# Varying a minibinder against a SUKH-3 domain protein

The target is a SUKH-3 domain-containing protein from Paenibacillaceae.

Target sequence: MSKETLKILRDSGWYEGRSIDIKEIEENLERLGYIVFPEVKNFLKEFGNLVIEDSINDETHNTSIRFTNYDNCGSFKSEEKYAGESLVPVGMIDSGYLVLFVSESGKVYCSTGKLGDNSIEAWENLISGGGGKPWGNF

Starting binder: PSAEELIELAEFYIEIKKLLKEAPRPFKSKIGIRNSRDFIAYVKKNLDKFSDKEREELEKKIDELEKVIDEVLNN

Structure prediction before any mutation:
């Protein structure tokens, strides 16, 4: 993970070994019908409740891993079809315009495509702008 | 992927416009715009793999998606 990405994550309150209590987050997701898979739990324990800000072309963008009023389970059928596995919404990116997902296997996606096979790759692509891919990863 | 699958994905990206229309600047949805543009480039590069009718439908849908992206960028 690049020095830029690490700095921005640490500025938001992240640190290596971070593990928060996610009971309220889990309860809210389960109330909406989601299964909080082990890889989703791991992501939430490390990154839950963070708001990550970066600047791109003179504008501040944020990614929020705080609980929000996500749509119920079943609302993301297209994204799950494209991902090929179950997805759980864990946050919002682009200042709330796109949903961030973690899959049953621990891959990271957003509303418009894949961000990475794990959280390290996803944060690098989100923060440094390097390269998520559109759906239809052929 | 089939022409139908590509048309479906184009329609999905058009639907995302509802979420992006309120963005004050195109760079606030950097990932969304880039993904749509990369998808458009893929479709255009592969148009010759489809029938004449499928190509016409894809071109129409891609033109629609490009218009939606322009609306987001000019908002």
């Amino acid at each position: 993970m690049s020095k830029e990405t690490l700095k921005i994550l640490r500025d938001s309150g992240w640190y290596e070994g971070r593990s928060i209590d996610i009971k309220e987050i889990e309860e809210n997701l389960e109330r909406l019908g989601y299964i909080v898979f082990p890889e989703v739990k791991n992501f939430l324990k490390e990154f839950g409740n963070l708001v990550i800000e970066d600047s791109i072309n003179d504008e501040t963008h944020n990614t929020s891993i705080r609980f929000t009023n996500y749509d119920n389970c079943g609302s993301f059928k297209s994204e799950e079809k494209y991902a090929g596995e179950s997805l759980v919404p864990v946050g919002m990116i682009d200042s709330g315009y796109l949903v961030l997902f973690v899959s049953e296997s621990g891959k990271v996606y957003c509303s418009t495509g894949k961000l990475g096979d794990n959280s390290i790759e996803a944060w690098e692509n989100l923060i440094s702008g390097g390269g998520g891919k559109p759906w239809g990863n052929f | 992927p089939s022409a139908e699958e590509l048309i479906e994905l184009a329609e999905f990206y058009i639907e995302i416009k509802k979420l992006l229309k309120e963005a004050p600047r195109p760079f606030k949805s950097k990932i969304g715009i880039r993904n749509s543009r990369d998808f458009i480039a893929y479709v255009k590069k592969n148009l010759d793999k489809f029938s004449d009718k499928e190509r016409e439908e894809l071109e129409k849908k891609i033109d629609e998606l490009e218009k939606v992206i322009d609306e987001v960028l000019n908002n």

All structures here are computed, and every gain, loss or preservation of binding is likewise a prediction rather than a measurement.

## The first helix and the adjoining loop

The first variant combines L to H at position 9 with F to I at position 27. In silico, the pair should sharply lower affinity relative to the baseline, the best design so far. Binder L9 lies against target Y82 and W135, while F27, in the loop, has no lasting contact. The variant cannot be placed reliably on the target. A polar histidine may suit those rings poorly, but the two effects cannot be separated.

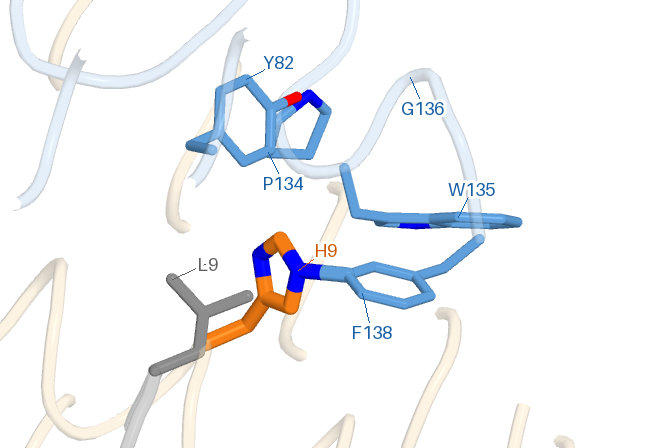
L to H at position 9 near target Y82 and W135, with the old side chain gray, the new one orange and target residues blue. Only one of the repeated predictions is pictured each time, with dashes for its possible hydrogen bonds; a bond that most other predictions lack is treated as absent in the text.

Predicted binding after L to R at position 9 is far worse than the baseline's. No dependable pose emerges, plausibly because a charged group is costly in the aromatic site that leucine fills.

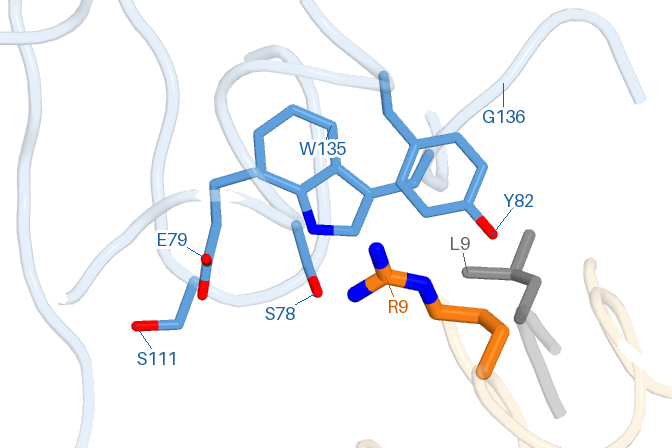
L to R at position 9, with target E79, Y82 and W135.

For L to M at position 9, the computed outcome is flat, so leucine stays. Methionine keeps the contacts with target Y82 and W135 and also reaches G136. Hydrophobic character appears to matter more here than exact shape.

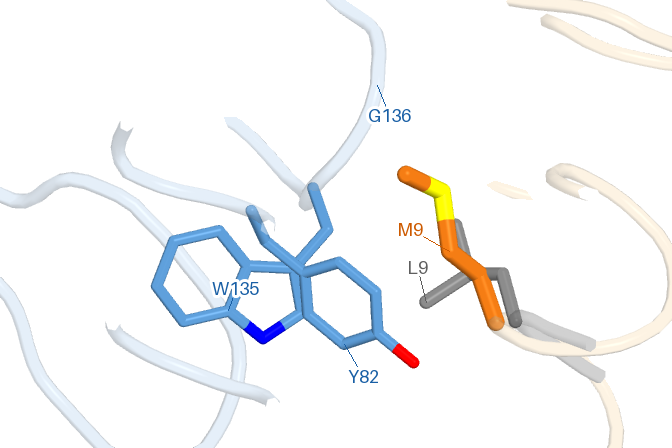
L to M at position 9, with target Y82, W135 and G136.

Engineered into the baseline, Y to H at position 13 loosens predicted binding. Binder Y13 rests against target T112 and W135 and hydrogen-bonds to their backbone. With histidine the pose becomes uncertain; the shorter side chain probably cannot span the same distance.

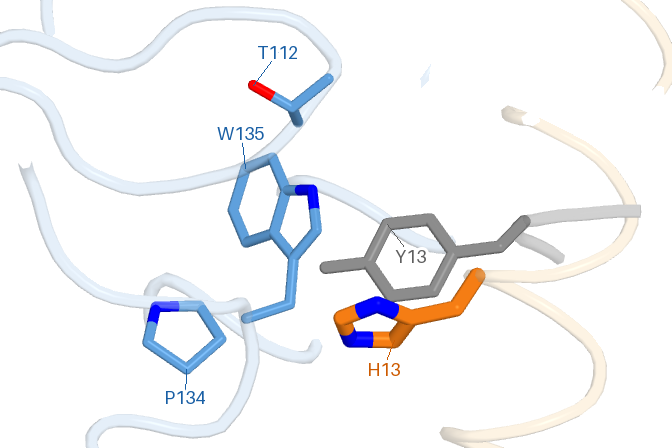
Y to H at position 13, with target T112, P134 and W135.

In the loop, F to D at position 27 strengthens modelled binding and enters the baseline. Neither residue touches the target consistently, so the benefit is presumably indirect. Nearby, the backbone of binder R25 gains a hydrogen bond to target Y97, S29 settles against the same ring, and K30 moves from target I56 to E59.

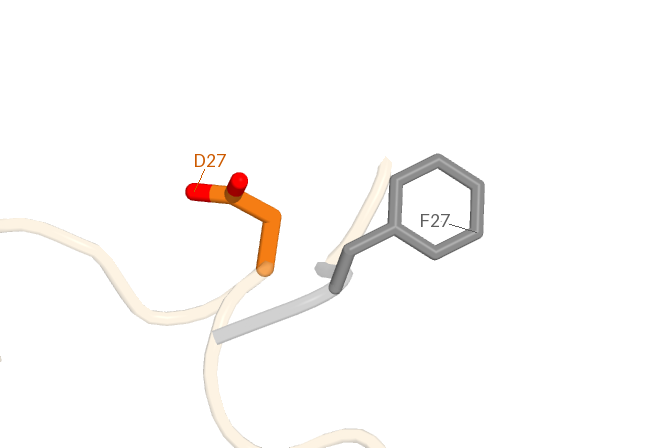
F to D at position 27, with the old binder laid onto the new pose and no target residue near enough to draw.

## Polar and aromatic contacts along both helices

It would seem that K to M at position 30 leaves predicted affinity lower. Binder K30, at the start of the second helix, hydrogen-bonds to the backbone of target N57, lies against E59 and bonds to D94 through its own backbone. Methionine only grazes this polar patch, perhaps because it lacks a polar tip. The pose shifts, and binder R25 and S29 lose their hydrogen bonds to the target.

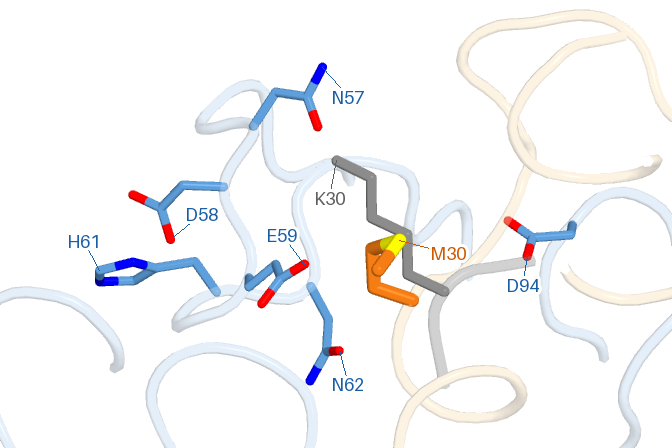
K to M at position 30, with target N57, D58, E59 and D94.

In silico, Y to W at position 13 should greatly reduce affinity. No trustworthy pose remains. Tryptophan is aromatic, but it is bulkier and lacks tyrosine's hydroxyl, so it probably cannot reproduce the fit to target T112 and W135.

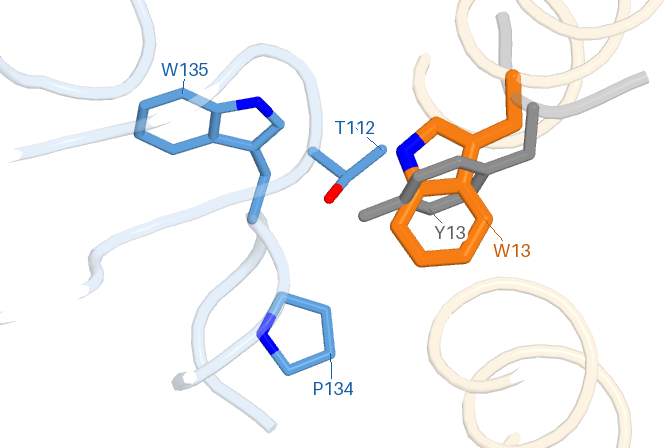
Y to W at position 13, with target T112, P134 and W135.

After Y to I at position 13, binding is expected to be far worse than the baseline's, and the pose is again unresolved. Isoleucine offers neither a ring nor a hydrogen-bonding group. Together, these replacements suggest that the site needs both the reach and the hydroxyl of tyrosine.

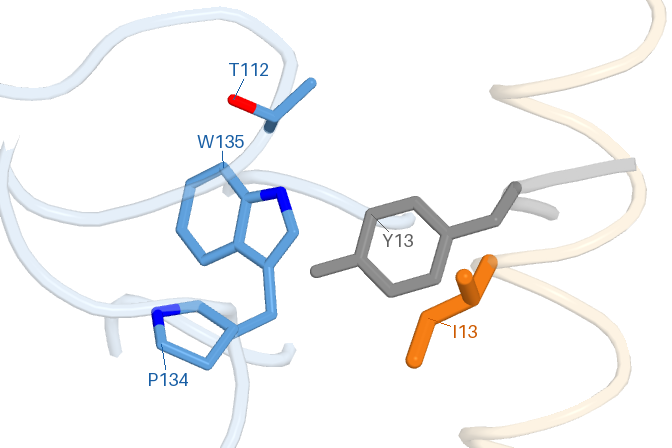
Y to I at position 13, with target T112, P134 and W135.

The computed outcome of N to I at position 35 is strongly negative. Binder N35, in the second helix, hydrogen-bonds to the side chain and backbone of target T112 and touches P134. Isoleucine cannot supply those bonds, and the binder adopts another pose in which it meets target I93, L98 and L126. The original bonds likely help set the binder's orientation.

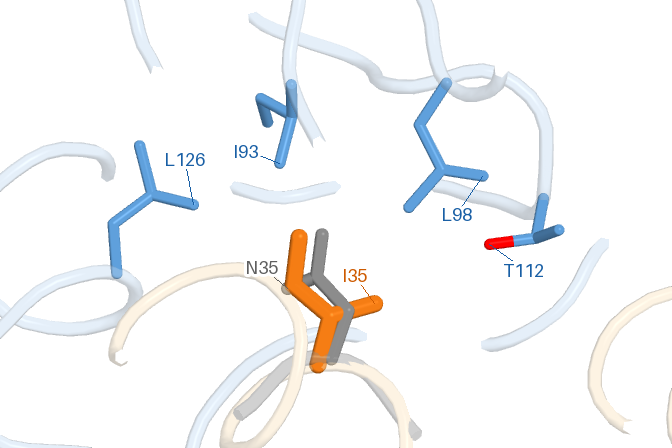
N to I at position 35, with the old binder laid onto the new pose and target I93, L98, T112 and L126 drawn.

Introduced into the first helix, E to F at position 8 severely loosens predicted binding. Binder E8 forms a salt bridge with target K81, whereas the phenylalanine variant has no credible pose. A large nonpolar ring may be ill suited to this charged spot.

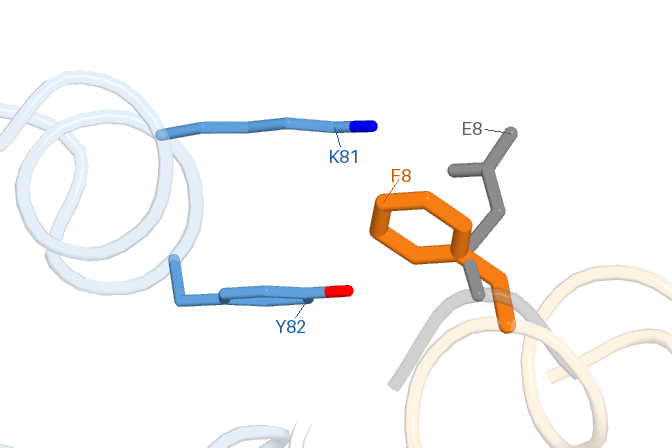
E to F at position 8, with target K81 and Y82.

One turn along, F to M at position 12 leaves modelled binding as it is, and the baseline stands. Binder F12 contacts target S78, E79, Y82 and W135; methionine keeps only the first two. New hydrogen bonds from binder E5 and E8 to target Y82 may compensate.

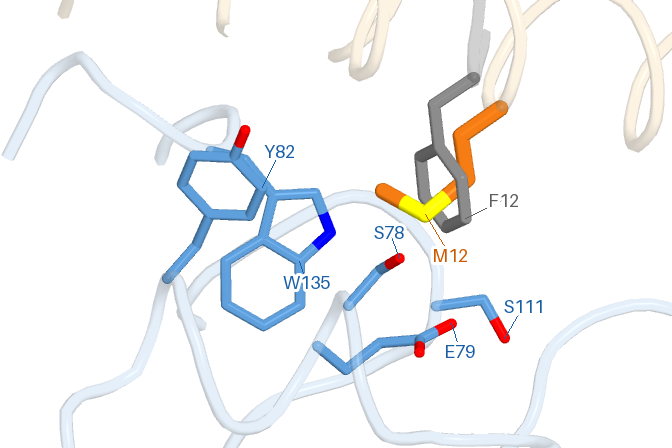
F to M at position 12, with target S78, E79, Y82 and W135.

## The target's C-terminal stretch and the loop region

It would seem that Y to N at position 42 leaves predicted affinity higher, and the replacement is carried forward. Both residues, in the second helix, touch target F138. With asparagine, binder P1, L6 and N46 also reach that ring. The smaller side chain may make room for the target's last residue to nestle between the helices.

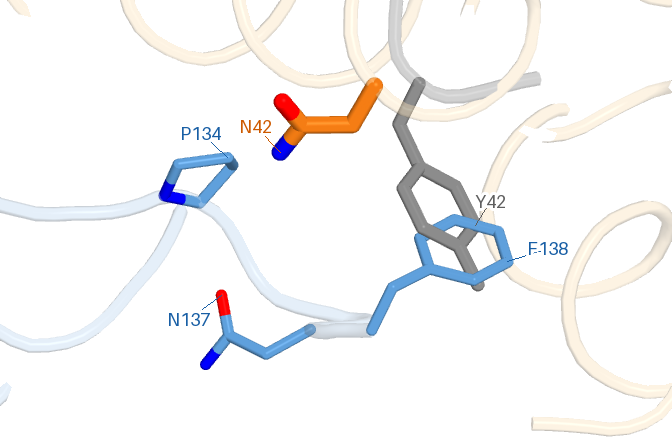
Y to N at position 42, with target P134, N137 and F138.

In silico, S to R at position 29 should lower affinity. Binder S29 hydrogen-bonds to target D94 and lies against Y97. Arginine could in principle pair with the aspartate, yet it makes no stable contact, and binder R25 and K28 lose their bonds to target Y97 and D58. This loop position seems to need a short polar group.

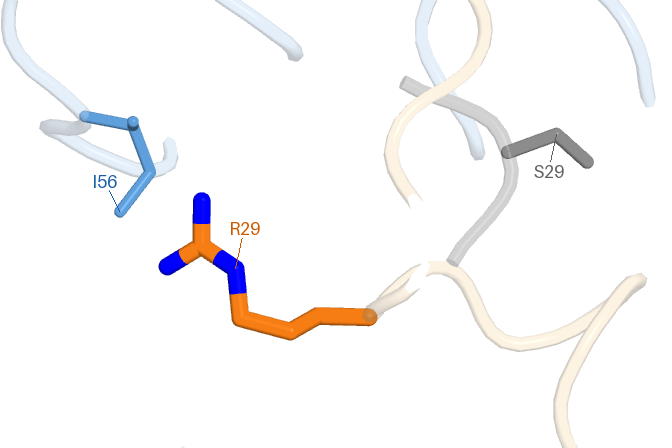
S to R at position 29, with the old binder laid onto the new pose and target I56 drawn.

Predicted binding after F to Y at position 12 together with N to H at position 35 is better than the baseline's, and both are kept. Binder Y12 retains contact with target Y82 and W135 while adding hydrogen bonds to E79 and the backbone of S111. Binder H35 keeps hydrogen bonding to target T112, adds a bond to the backbone of G131, and extends to G113 and K133. Each offers a ring with polar atoms, but neither is tested alone, so the credit belongs to the pair.

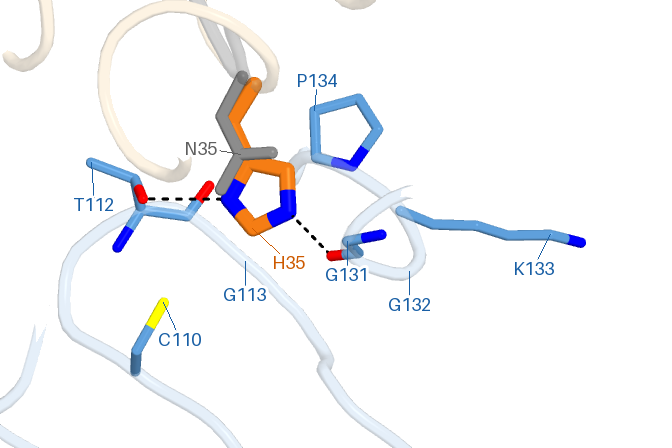
N to H at position 35, with target T112, G113, G131, K133 and P134.

For R to K at position 34, the computed outcome is neutral, and arginine stays. From the second helix, either residue touches target G130 and hydrogen-bonds to its backbone. A long, basic donor appears sufficient.

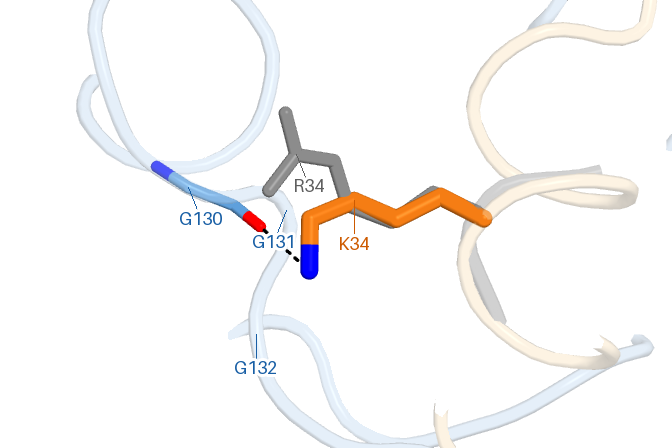
R to K at position 34, with target G130, G131 and G132.

## Around the edges of the interface

Engineered into the baseline, E to D at position 8 preserves predicted binding and is not adopted. The shorter acid loses the salt bridge to target K81 and merely brushes Y82. The bridge therefore looks dispensable, and phenylalanine's earlier effect more likely reflects its bulk or hydrophobicity.

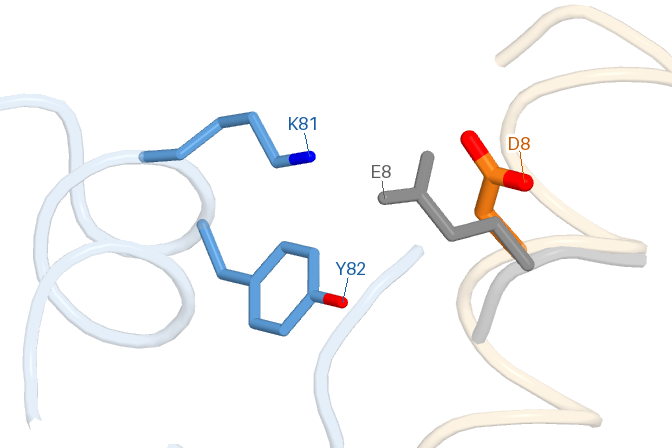
E to D at position 8, with target K81 and Y82.

In the loop, P to S at position 24 weakens modelled binding. Binder P24 only skims target Y97, and serine has no regular partner. However, binder R25 loses its backbone bond to target Y97, and K28 loses its salt bridge to D58 and its contact with S95. Proline's rigidity probably holds these neighbours in place.

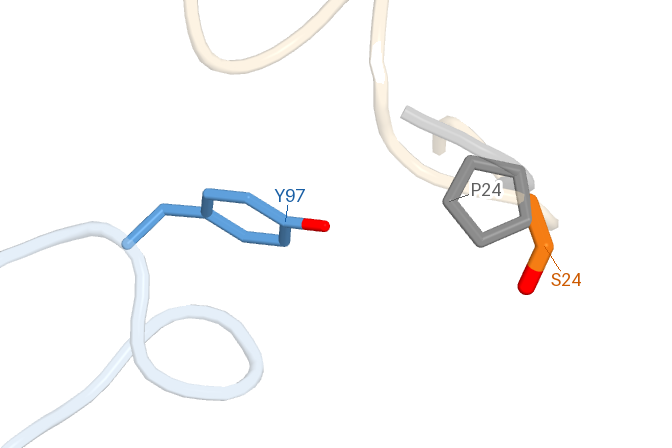
P to S at position 24, with target Y97.

It would seem that K to E at position 30 leaves predicted affinity where it was, so lysine remains. Glutamate gives up target N57 and E59 for H61 but keeps the backbone bond to D94. Binder K28 loses its salt bridge, while R34 gains a bond to the backbone of target G129. Taken with the methionine variant, this suggests that polarity matters more here than the sign of the charge.

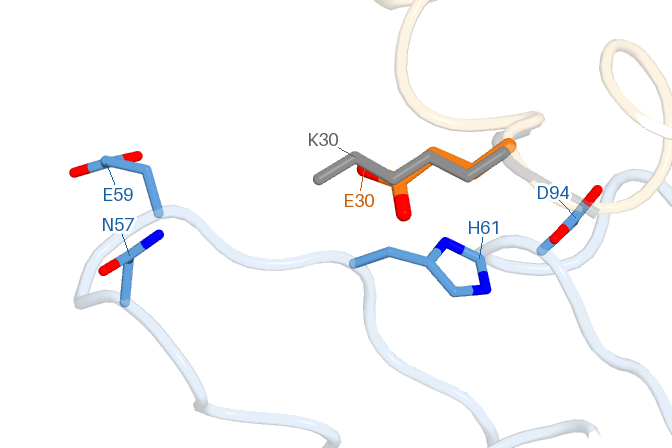
K to E at position 30, with target N57, E59, H61 and D94.

In silico, Y to W at position 12 combined with A to G at position 23 should lower affinity, and neither is retained. Tryptophan still bonds to the backbone of target S111 but loses the hydrogen bond to E79 and the contact with W135. In the loop, glycine lacks the methyl group that alanine rests on target Y97. Either loss could contribute.

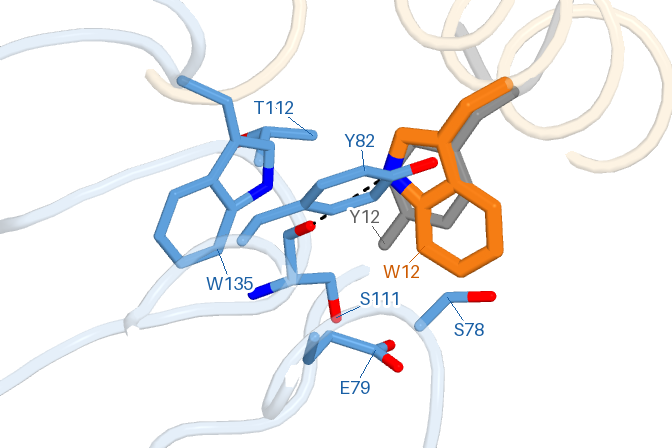
Y to W at position 12, with target E79, Y82, S111 and W135.

## What the target asks of a binder

The best design carries F to Y at position 12, F to D at position 27, N to H at position 35 and Y to N at position 42. It is predicted to bind far better than the starting binder, with a confidently modelled interface.

Final binder: PSAEELIELAEYYIEIKKLLKEAPRPDKSKIGIRHSRDFIANVKKNLDKFSDKEREELEKKIDELEKVIDEVLNN

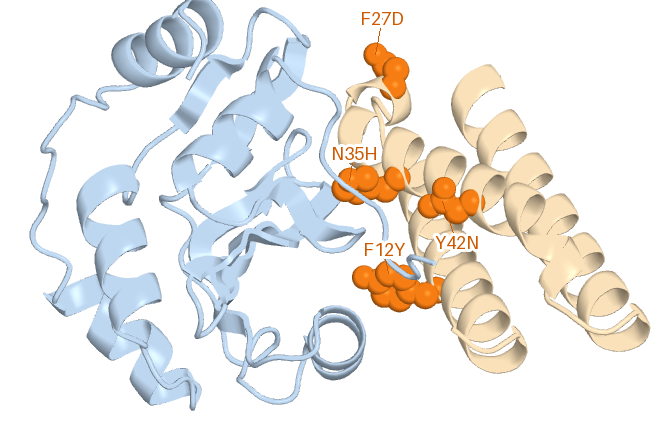
The final complex, with the target pale blue, the binder pale orange and the side chains that differ from the start as orange spheres.

On the binder's first helix, the predictions favor leucine or methionine at position 9, against target Y82 and W135, and tyrosine at 13, against T112 and W135. Position 8 accepts either acid. On the second helix, they favor a hydrogen-bonding side chain at 35 for target T112, best seen as histidine paired with tyrosine at 12. They also favor a charged residue at 30, a basic one at 34 and a small asparagine at 42 beside target F138. In the loop, which meets target D58, D94 and Y97, they favor proline at 24, aspartate at 27 and serine at 29.

The same predictions argue against arginine at binder position 9 or 29, nonpolar replacements at 8, 30 or 35, a more flexible residue at 24, and exchanging the tyrosine at 13, even for another ring.